Engineer: The target is an intradiol ring-cleavage dioxygenases domain-containing protein from Actinomycetota.

Target sequence: MTTSHGHDHDEHREGLAHDLPVLQDKGMVARRWGRRGLLGIGAGLGVALVAGCGDDTSTTGSSGTTTDAGQSGQPGQGGVGGPPSGGGGMETSQDGLDDGDIPEETGGPYPADGTNGVNILTASGIVRSDITRSFGDASGVAEGVPLTIRLKVYDNNADGMTPYEGAAIYLWSCDREGRYSLYSSGVENENYLRGVQVADADGALEFTSIFPACYSGRWPHLHFEVYGSVDDATRASNKLRTSQIAFPEDVCQTVYDGADGYESSQSNLSQVSLDSDGIFSDGHSLQMGKLTGSVDDGYVLTLNVPV

Starting minibinder: MREFTAAEARKAAKLYDKASEIMQELMAAGAKNLYEELAERMKKELTEEEYEFFVEFSEQFGGW

Structure prediction before any mutation:
């Protein structure tokens, strides 16, 4: 049996100097360049265009983005359904997070949570464990290496972590070709790889899915939103957290080298890293899925999700 | 913050598909400043209106 590797080596004691410049520069640069030609591509949240643009294009360019410098241990968060602090539809604030909470990360352009016109959260059938196939009027099937996703949701507070019975997770990902259902060409009429599950008394929930592609410019990942209840999971303004799950590099290499249909992912993976990814480069230890299994048998991903 | 329609979100998705294709071309060519060159290509290939829409949408919804 291969011994499980904790994330200990990924949690360097580099201190804030290494993390803060990457995180803050990406935020500032993105906002500064947005009106002058900056691309807000999720993986790259990165800034492609600095050249020649006037500094005045940023209306709040001076660190207007809320960096949660006080994230450590602030309990006064208020209700369970913590929407984005900034409003405006962007999920970049870390306000109100306690130490150990899963960080806020962007939901990106394909959330289908109603925030950009496409909404699956109110669809009959969205509460389901098997998300490999479309439902309702659609019937497509997402093919790929089987992936079982097991999450444990915790209510993280001053007294520690307790299982968050009744919390709901909306989870979505790209398919084996890197396409997002409801949005991408060829799958606009599919709704697969999107689903909602509810945590049991142990805080546990499970999805049946596939191993996602590595599309250009992003490290392999899953998206999710956390809600205080399944009833709350019908409206994005009720969400407590938006975040992403990263996949370990060695597992990604194994899948993309060994499984049919991931040929573009193999190439794309060679061009990114956890340290260069726009989402994960500021720290990812709390968001790294632990995987067991194989290409032939499929994988099981586990992650604790404290909110 | 502005509200977008489903048609606009799918329009943005097509622009992201175009960005991904350009990114692949740039990576294959060994480009060193991928995002800067991607943005130059997008700005060049889109109309001014399309580019402003793409930027506005991306500022609101972040990355992909």
């Amino acid at each position: 049996m291969t011994t499980s590797h904790g994330h200990d080596h990924d949690e360097h004691r580099e201190g804030l100097a290494h993390d803060l410049p990457v995180l803050q520069d990406k935020g500032m640069v993105a906002r500064r360049w947005g009106r002058r030609g900056l691309l807000g591509i999720g993986a790259g949240l990165g800034v492609a265009l600095v050249a020649g643009c006037g500094d005045d294009t940023s209306t709040t360019g001076s660190s207007g983005t809320t960096t949660d410098a006080g994230q450590s241990g602030q309990p006064g968060q208020g209700g369970v359904g913590g929407p984005p602090s900034g409003g405006g539809g962007m999920e970049t604030s870390q306000d109100g997070l306690d130490d150990g909470d899963i960080p806020e990360e962007t939901g990106g352009p394909y959330p289908a949570d109603g925030t950009n016109g496409v909404n699956i959260l109110t669809a009959s059938g969205i509460v389901r464990s098997d998300i490999t196939r479309s439902f309702g009027d659609a019937s497509g099937v997402a093919e790929g290496v089987p992936l079982t996703i097991r999450l444990k949701v915790y209510d993280n507070n001053a007294d520690g972590m307790t299982p968050y019975e009744g919390a709901a997770i909306y989870l979505w990902s790209c398919d084996r070709e890197g396409r997002y259902s409801l949005y991408s060409s060829g799958v606009e009429n599919e709704n697969y790889l999107r689903g909602v599950q509810v945590a049991d008394a142990d805080g546990a929930l499970e999805f049946t899915s596939i191993f996602p592609a590595c599309y250009s410019g992003r490290w392999p990942h899953l998206h999710f939103e956390v809600y205080g209840s399944v009833d709350d999971a019908t409206r994005a303004s009720n969400k407590l957290r938006t975040s992403q799950i990263a996949f370990p590099e060695d597992v990604c290499q194994t899948v993309y080298d060994g499984a049919d249909g991931y040929e573009s992912s193999q190439s794309n993976l060679s061009q990114v890293s956890l340290d260069s990814d726009g989402i994960f480069s500021d720290g990812h230890s709390l968001q790294m899925g632990k995987l067991t299994g194989s290409v032939d048998d499929g994988y099981v991903l586990t992650l604790n999700v404290p909110v | 913050m502005r509200e977008f329609t489903a048609a606009e979100a799918r329009k943005a998705a097509k622009l992201y598909d175009k960005a991904s294709e350009i990114m692949q071309e740039l990576m294959a060519a060994g480009a060193k400043n991928l995002y800067e060159e991607l943005a130059e290509r997008m700005k060049k290939e889109l109309t001014e209106e399309e580019y402003e829409f793409f930027v506005e949408f991306s500022e609101q919804f972040g990355g992909w």

Analyst: All structures and binding changes here are computational predictions, not measurements.

Engineer: What does G62L do, near the binder's C-terminus?

Analyst: It is predicted to bind more weakly. The loop glycine only grazes the target's G40 and M90, whereas leucine rests against target P109 and the binder adopts a different pose. The loop may need glycine's small size or flexibility. The starting design remains the parent sequence.

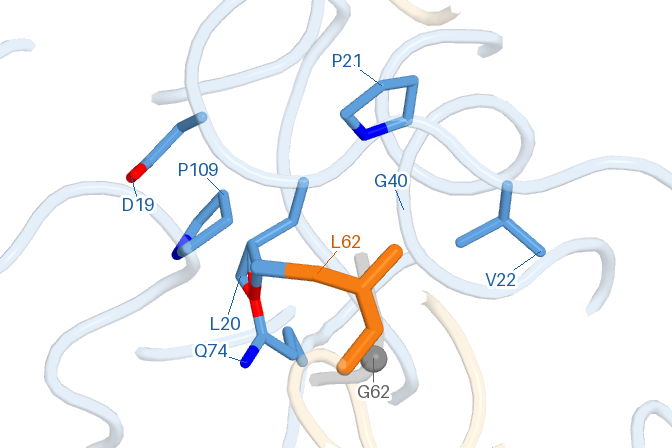
G62L near target G40 and P109, with the old side chain gray, the new one orange and target residues blue. Throughout, dashed lines are the polar contacts of just the one model drawn; the description keeps to bonds found in a majority of the models.

Engineer: How about A19L, in the first helix?

Analyst: Predicted binding is essentially unchanged. The pose shifts, but neither alanine nor leucine keeps a steady contact with the target, so the extra hydrophobic bulk seems to have nothing to engage. We keep alanine.

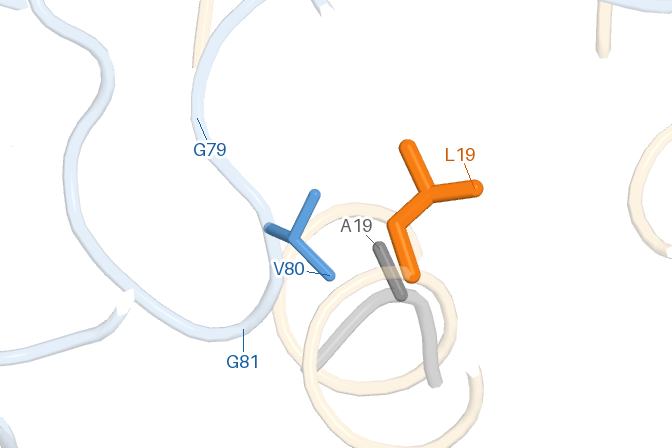
A19L with target G79, V80 and G81.

Engineer: And F4Q, in the N-terminal loop?

Analyst: That is a large predicted loss, and we discard it. Binder F4 lies against target N116 and makes a backbone-to-backbone hydrogen bond with target G117. With glutamine, the binder cannot be placed reliably. Glutamine has the same backbone groups, so the ring probably matters by holding this segment where that bond can form.

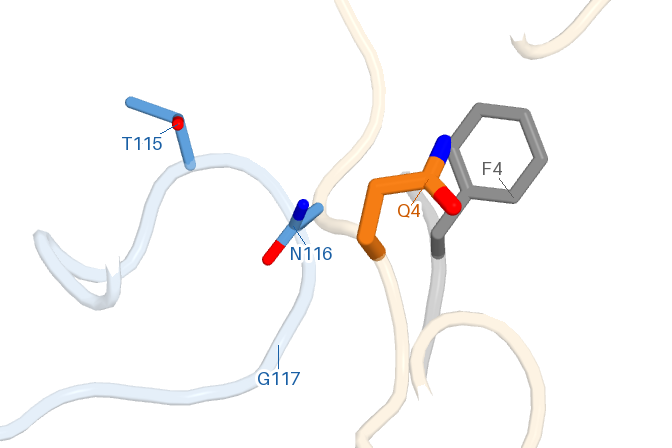
F4Q with target T115, N116 and G117.

Engineer: What happens with F57R, in the third helix?

Analyst: The candidate is predicted to bind far more weakly. Phenylalanine sits against the target's P109 and N116, and arginine leaves no dependable pose. A flat, nonpolar ring suits a proline surface, which a flexible, charged side chain likely covers poorly. F57 stays.

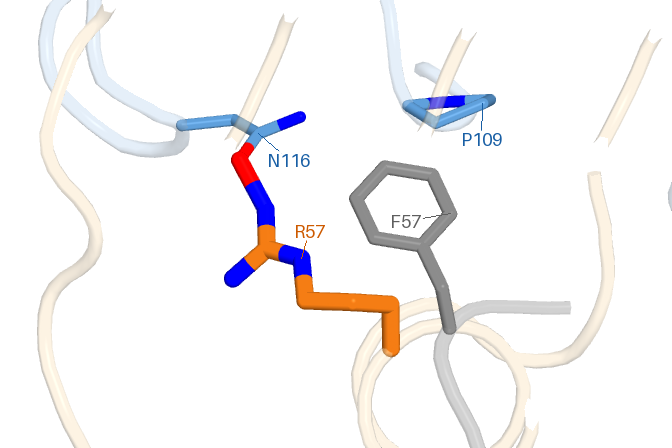
F57R with target P109 and N116.

Engineer: What about its neighbor, with S58T?

Analyst: There is no real predicted change. Serine skims target G40 and M90, and threonine has no lasting contact. As the pose shifts, binder M27 reaches target V80 and binder W64 reaches target G82, but these bring no net benefit. The parent sequence stands.

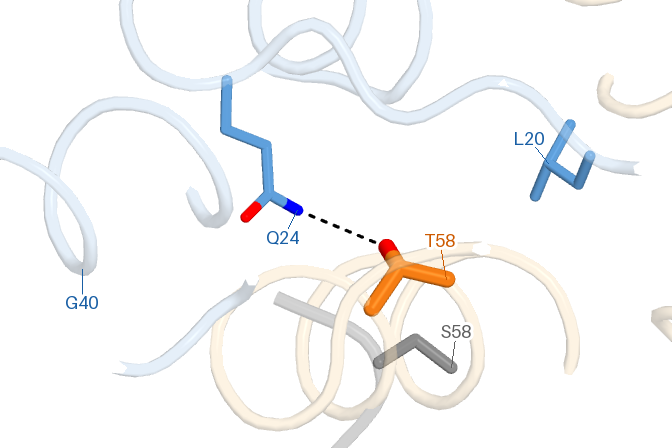
S58T with target L20, Q24 and G40.

Engineer: How does M27Q fare, in the first helix?

Analyst: It is predicted to bind more tightly and becomes the parent sequence. Both side chains lie against Q271, in a target helix, and an amide may suit that polar neighbor better than methionine does. The pose also moves: binder Y35 and F54 meet target G42 and I41, respectively, while binder F57 leaves target P109. The benefit therefore need not be local.

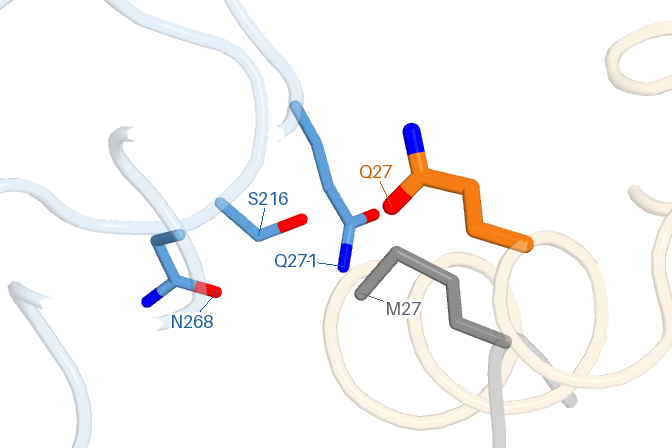
M27Q with target S216, N268 and Q271.

Engineer: What does M23F do, one helical turn away?

Analyst: It gives a predicted gain, so we carry it forward alongside M27Q. Methionine hardly reaches target S216, while phenylalanine settles against target P83. Aromatic rings pack well on proline, a plausible source of the gain. The pose shifts, and the recent contacts with target G42 and I41 disappear, suggesting they are dispensable.

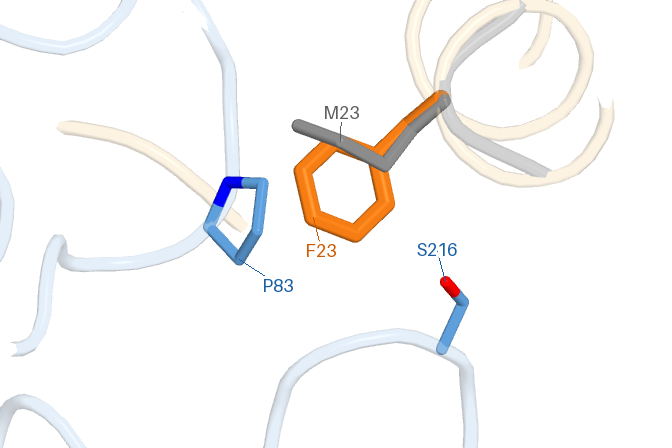
M23F with target P83 and S216.

Engineer: And Y35E, in the second helix?

Analyst: The prediction is about level with the parent sequence. Tyrosine touches the target's R13, G78, P83 and S85. Glutamate instead lies against target L38, and the shifted pose brings binder F23 onto target L45. One set of contacts seems to substitute for another, and we retain tyrosine.

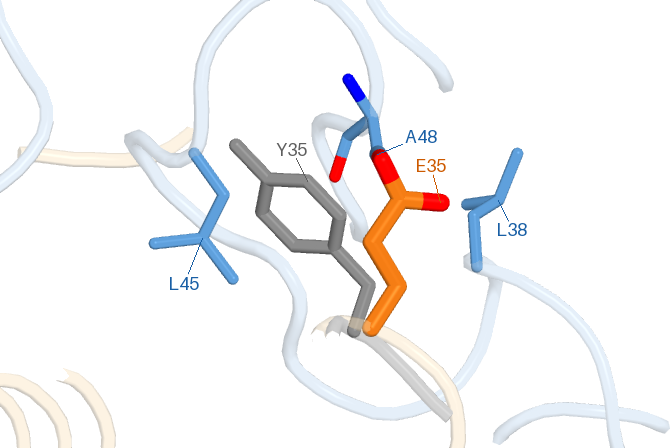
Y35E with target L38, L45 and A48.

Engineer: What comes of Q60R, in the third helix?

Analyst: Predicted binding hardly moves. Glutamine has no stable partner on the target, and arginine only brushes target T115, forming no salt bridge. Binder A6 also loses touch with target V118 as the pose shifts. We leave this mutation out.

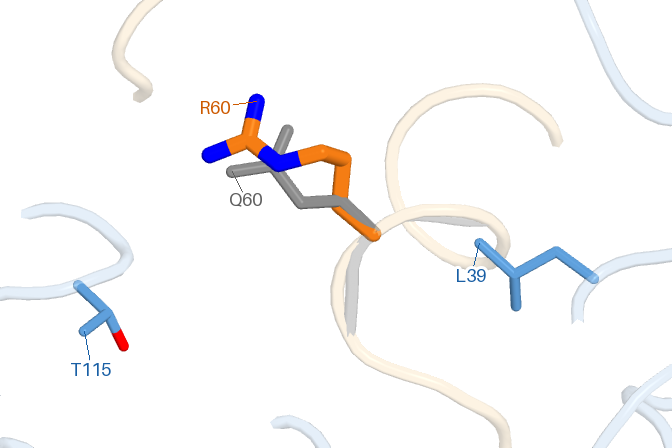
Q60R with target L39 and T115.

Engineer: How about W64N, at the C-terminus?

Analyst: This candidate is predicted to bind more weakly. Tryptophan spreads across the target's G81, G82, P83 and Y215, hydrogen bonding to Y215 through its own backbone and to the backbone of target S216. In a different pose, asparagine sits against target P109, Y180 and H223. Its backbone hydrogen bonds to target Y215, R218 and H221, and it also bonds to H223. Those polar contacts apparently cannot replace the broad indole surface, so W64 stays.

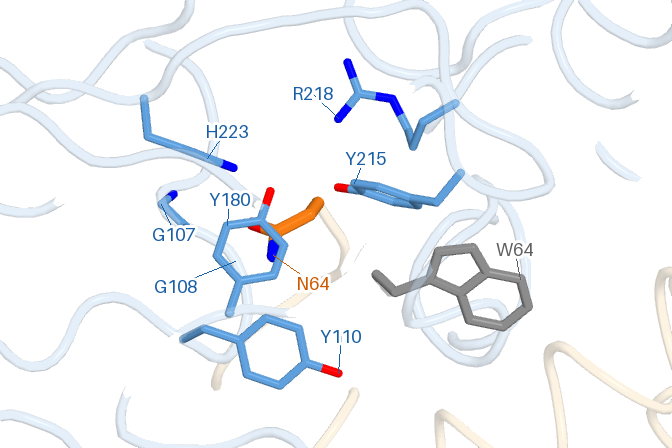
W64N with target Y180, Y215, R218 and H223.

Engineer: What does F54M do, in the third helix?

Analyst: It is neutral in the prediction. Phenylalanine covers target V80 and G81. Methionine keeps V80, which binder L38 also reaches after a shift in pose. A flexible hydrophobic side chain seems adequate here, but the parent sequence keeps phenylalanine.

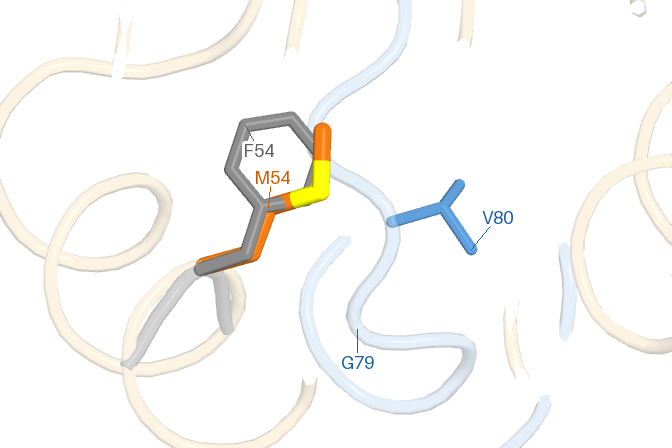
F54M with target G79 and V80.

Engineer: And G63L, in the C-terminal loop?

Analyst: Binding is predicted to stay much the same, so it is not adopted. Glycine glances off target G81, G82 and P109, and leucine only off P109. The pose is different, and these faint contacts do not explain why leucine is tolerated here but not at binder position 62.

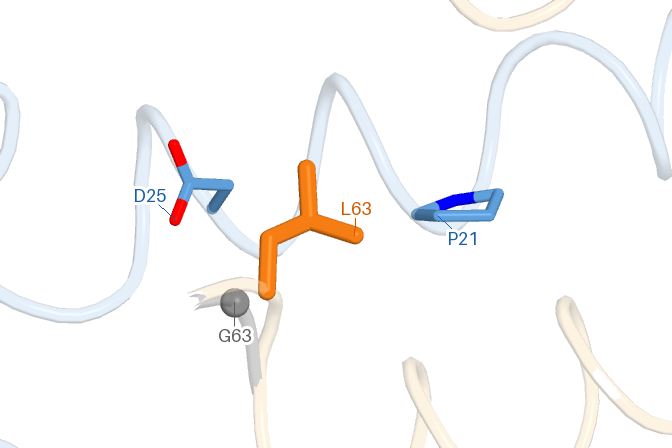
G63L with target P21 and D25.

Engineer: What about T5S, in the N-terminal loop?

Analyst: No appreciable change is predicted. The pose shifts, yet both residues make only light contact with target N116 and G117. Threonine's methyl group appears to contribute little. The parent sequence is unchanged.

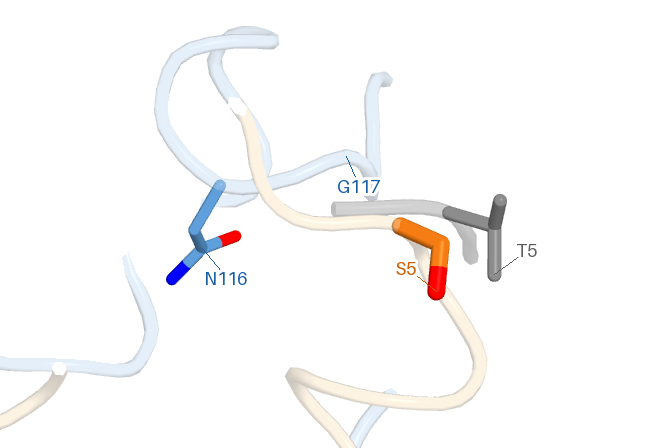
T5S with target N116 and G117.

Engineer: How does Y16N fare, in the first helix?

Analyst: It is predicted to bind more tightly, and joins M27Q+M23F in the parent sequence. Tyrosine lies against target G81, P109 and Y110, whereas asparagine hydrogen bonds to Y110. With the shift in pose, binder A13 meets target Y110 and binder F57 returns to target P109, though binder A6 leaves target V118. The smaller side chain may let its neighbors close in while supplying a polar contact of its own.

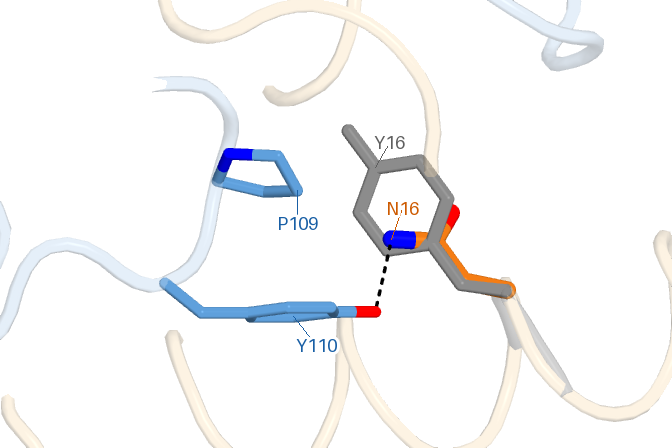
Y16N with target P109 and Y110.

Engineer: What happens with A6E, at the start of that helix?

Analyst: The result is a predicted loss, so alanine stays. It only grazes target N116, G117 and V118. Glutamate presses against V118, and in the shifted pose binder R10 hydrogen bonds to the backbone of target E188. These added contacts do not explain the loss, though placing a charge against valine could be costly.

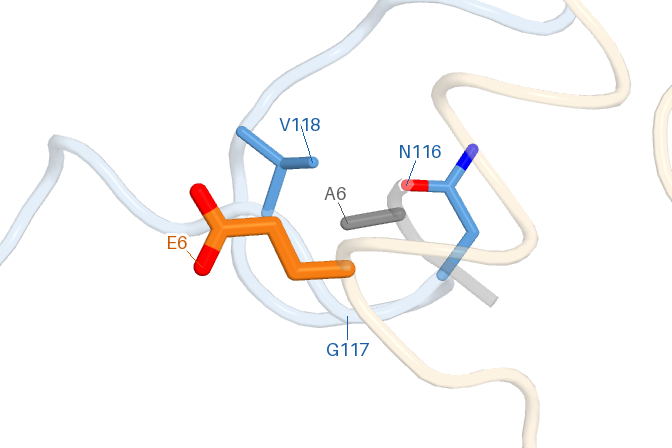
A6E with target N116, G117 and V118.

Engineer: And R10E, one turn along?

Analyst: Binding is predicted to be much weaker, and we keep arginine. It hydrogen bonds to the backbone of target L182 and lies against target E188. With glutamate, no reliable pose emerges. Its side chain cannot donate that hydrogen bond and would bring negative charge near E188, and both effects probably contribute.

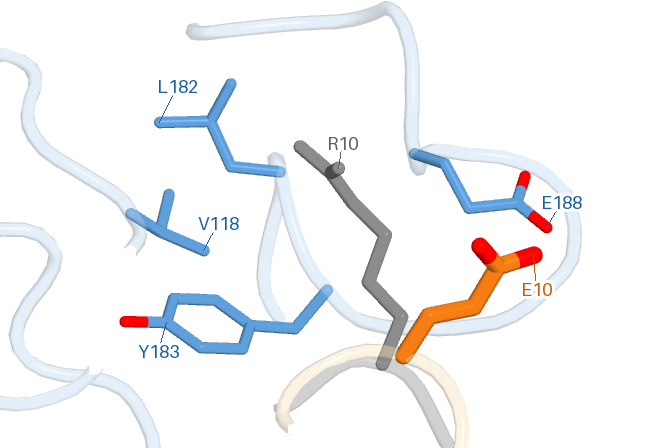
R10E with target V118, L182, Y183 and E188.

Engineer: Which design is best overall?

Analyst: The one carrying Y16N+M23F+M27Q. It is predicted to bind far more tightly than the starting design, and its interface is modelled with confidence.

Final sequence: MREFTAAEARKAAKLNDKASEIFQELQAAGAKNLYEELAERMKKELTEEEYEFFVEFSEQFGGW

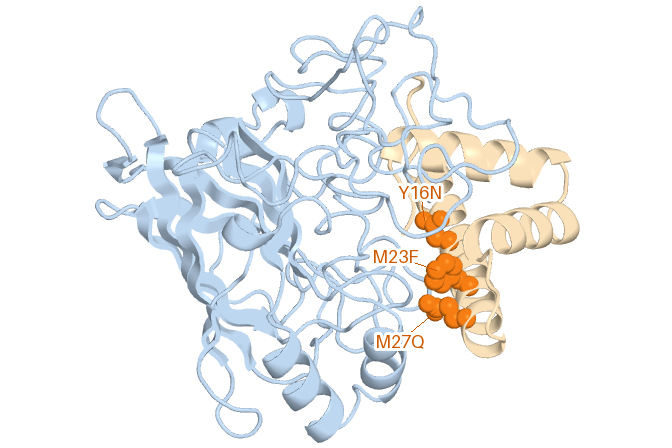
The whole final complex, with the target pale blue, the binder pale orange and the side chains that differ from the start as orange spheres.

Engineer: What does this target want from a binder?

Analyst: The predictions favor aromatic side chains laid against its loops. Binder F4 and F57 sit on target N116, with F57 also on P109, while binder F23 and W64 meet target P83 and W64 extends to Y215. Binder F61 also covers target P109, T115 and N116, although no candidate tests it.

Polar groups are favored at particular sites: arginine at binder position 10 for the backbone of target L182, asparagine at 16 for target Y110, and glutamine at 27 beside target Q271. Binder A9 and A13 rest on target Y183, and binder Q24 hydrogen bonds to target N268, all likewise untested.

The predictions argue most strongly against F4Q, F57R and R10E, and also against W64N, G62L and A6E. Binder positions 5, 19, 35, 54, 58, 60 and 63 tolerate the substitutions tried, without benefit. A new contact alone does not ensure a predicted gain, so judge each mutation by its chemical fit and by what happens to the rest of the interface.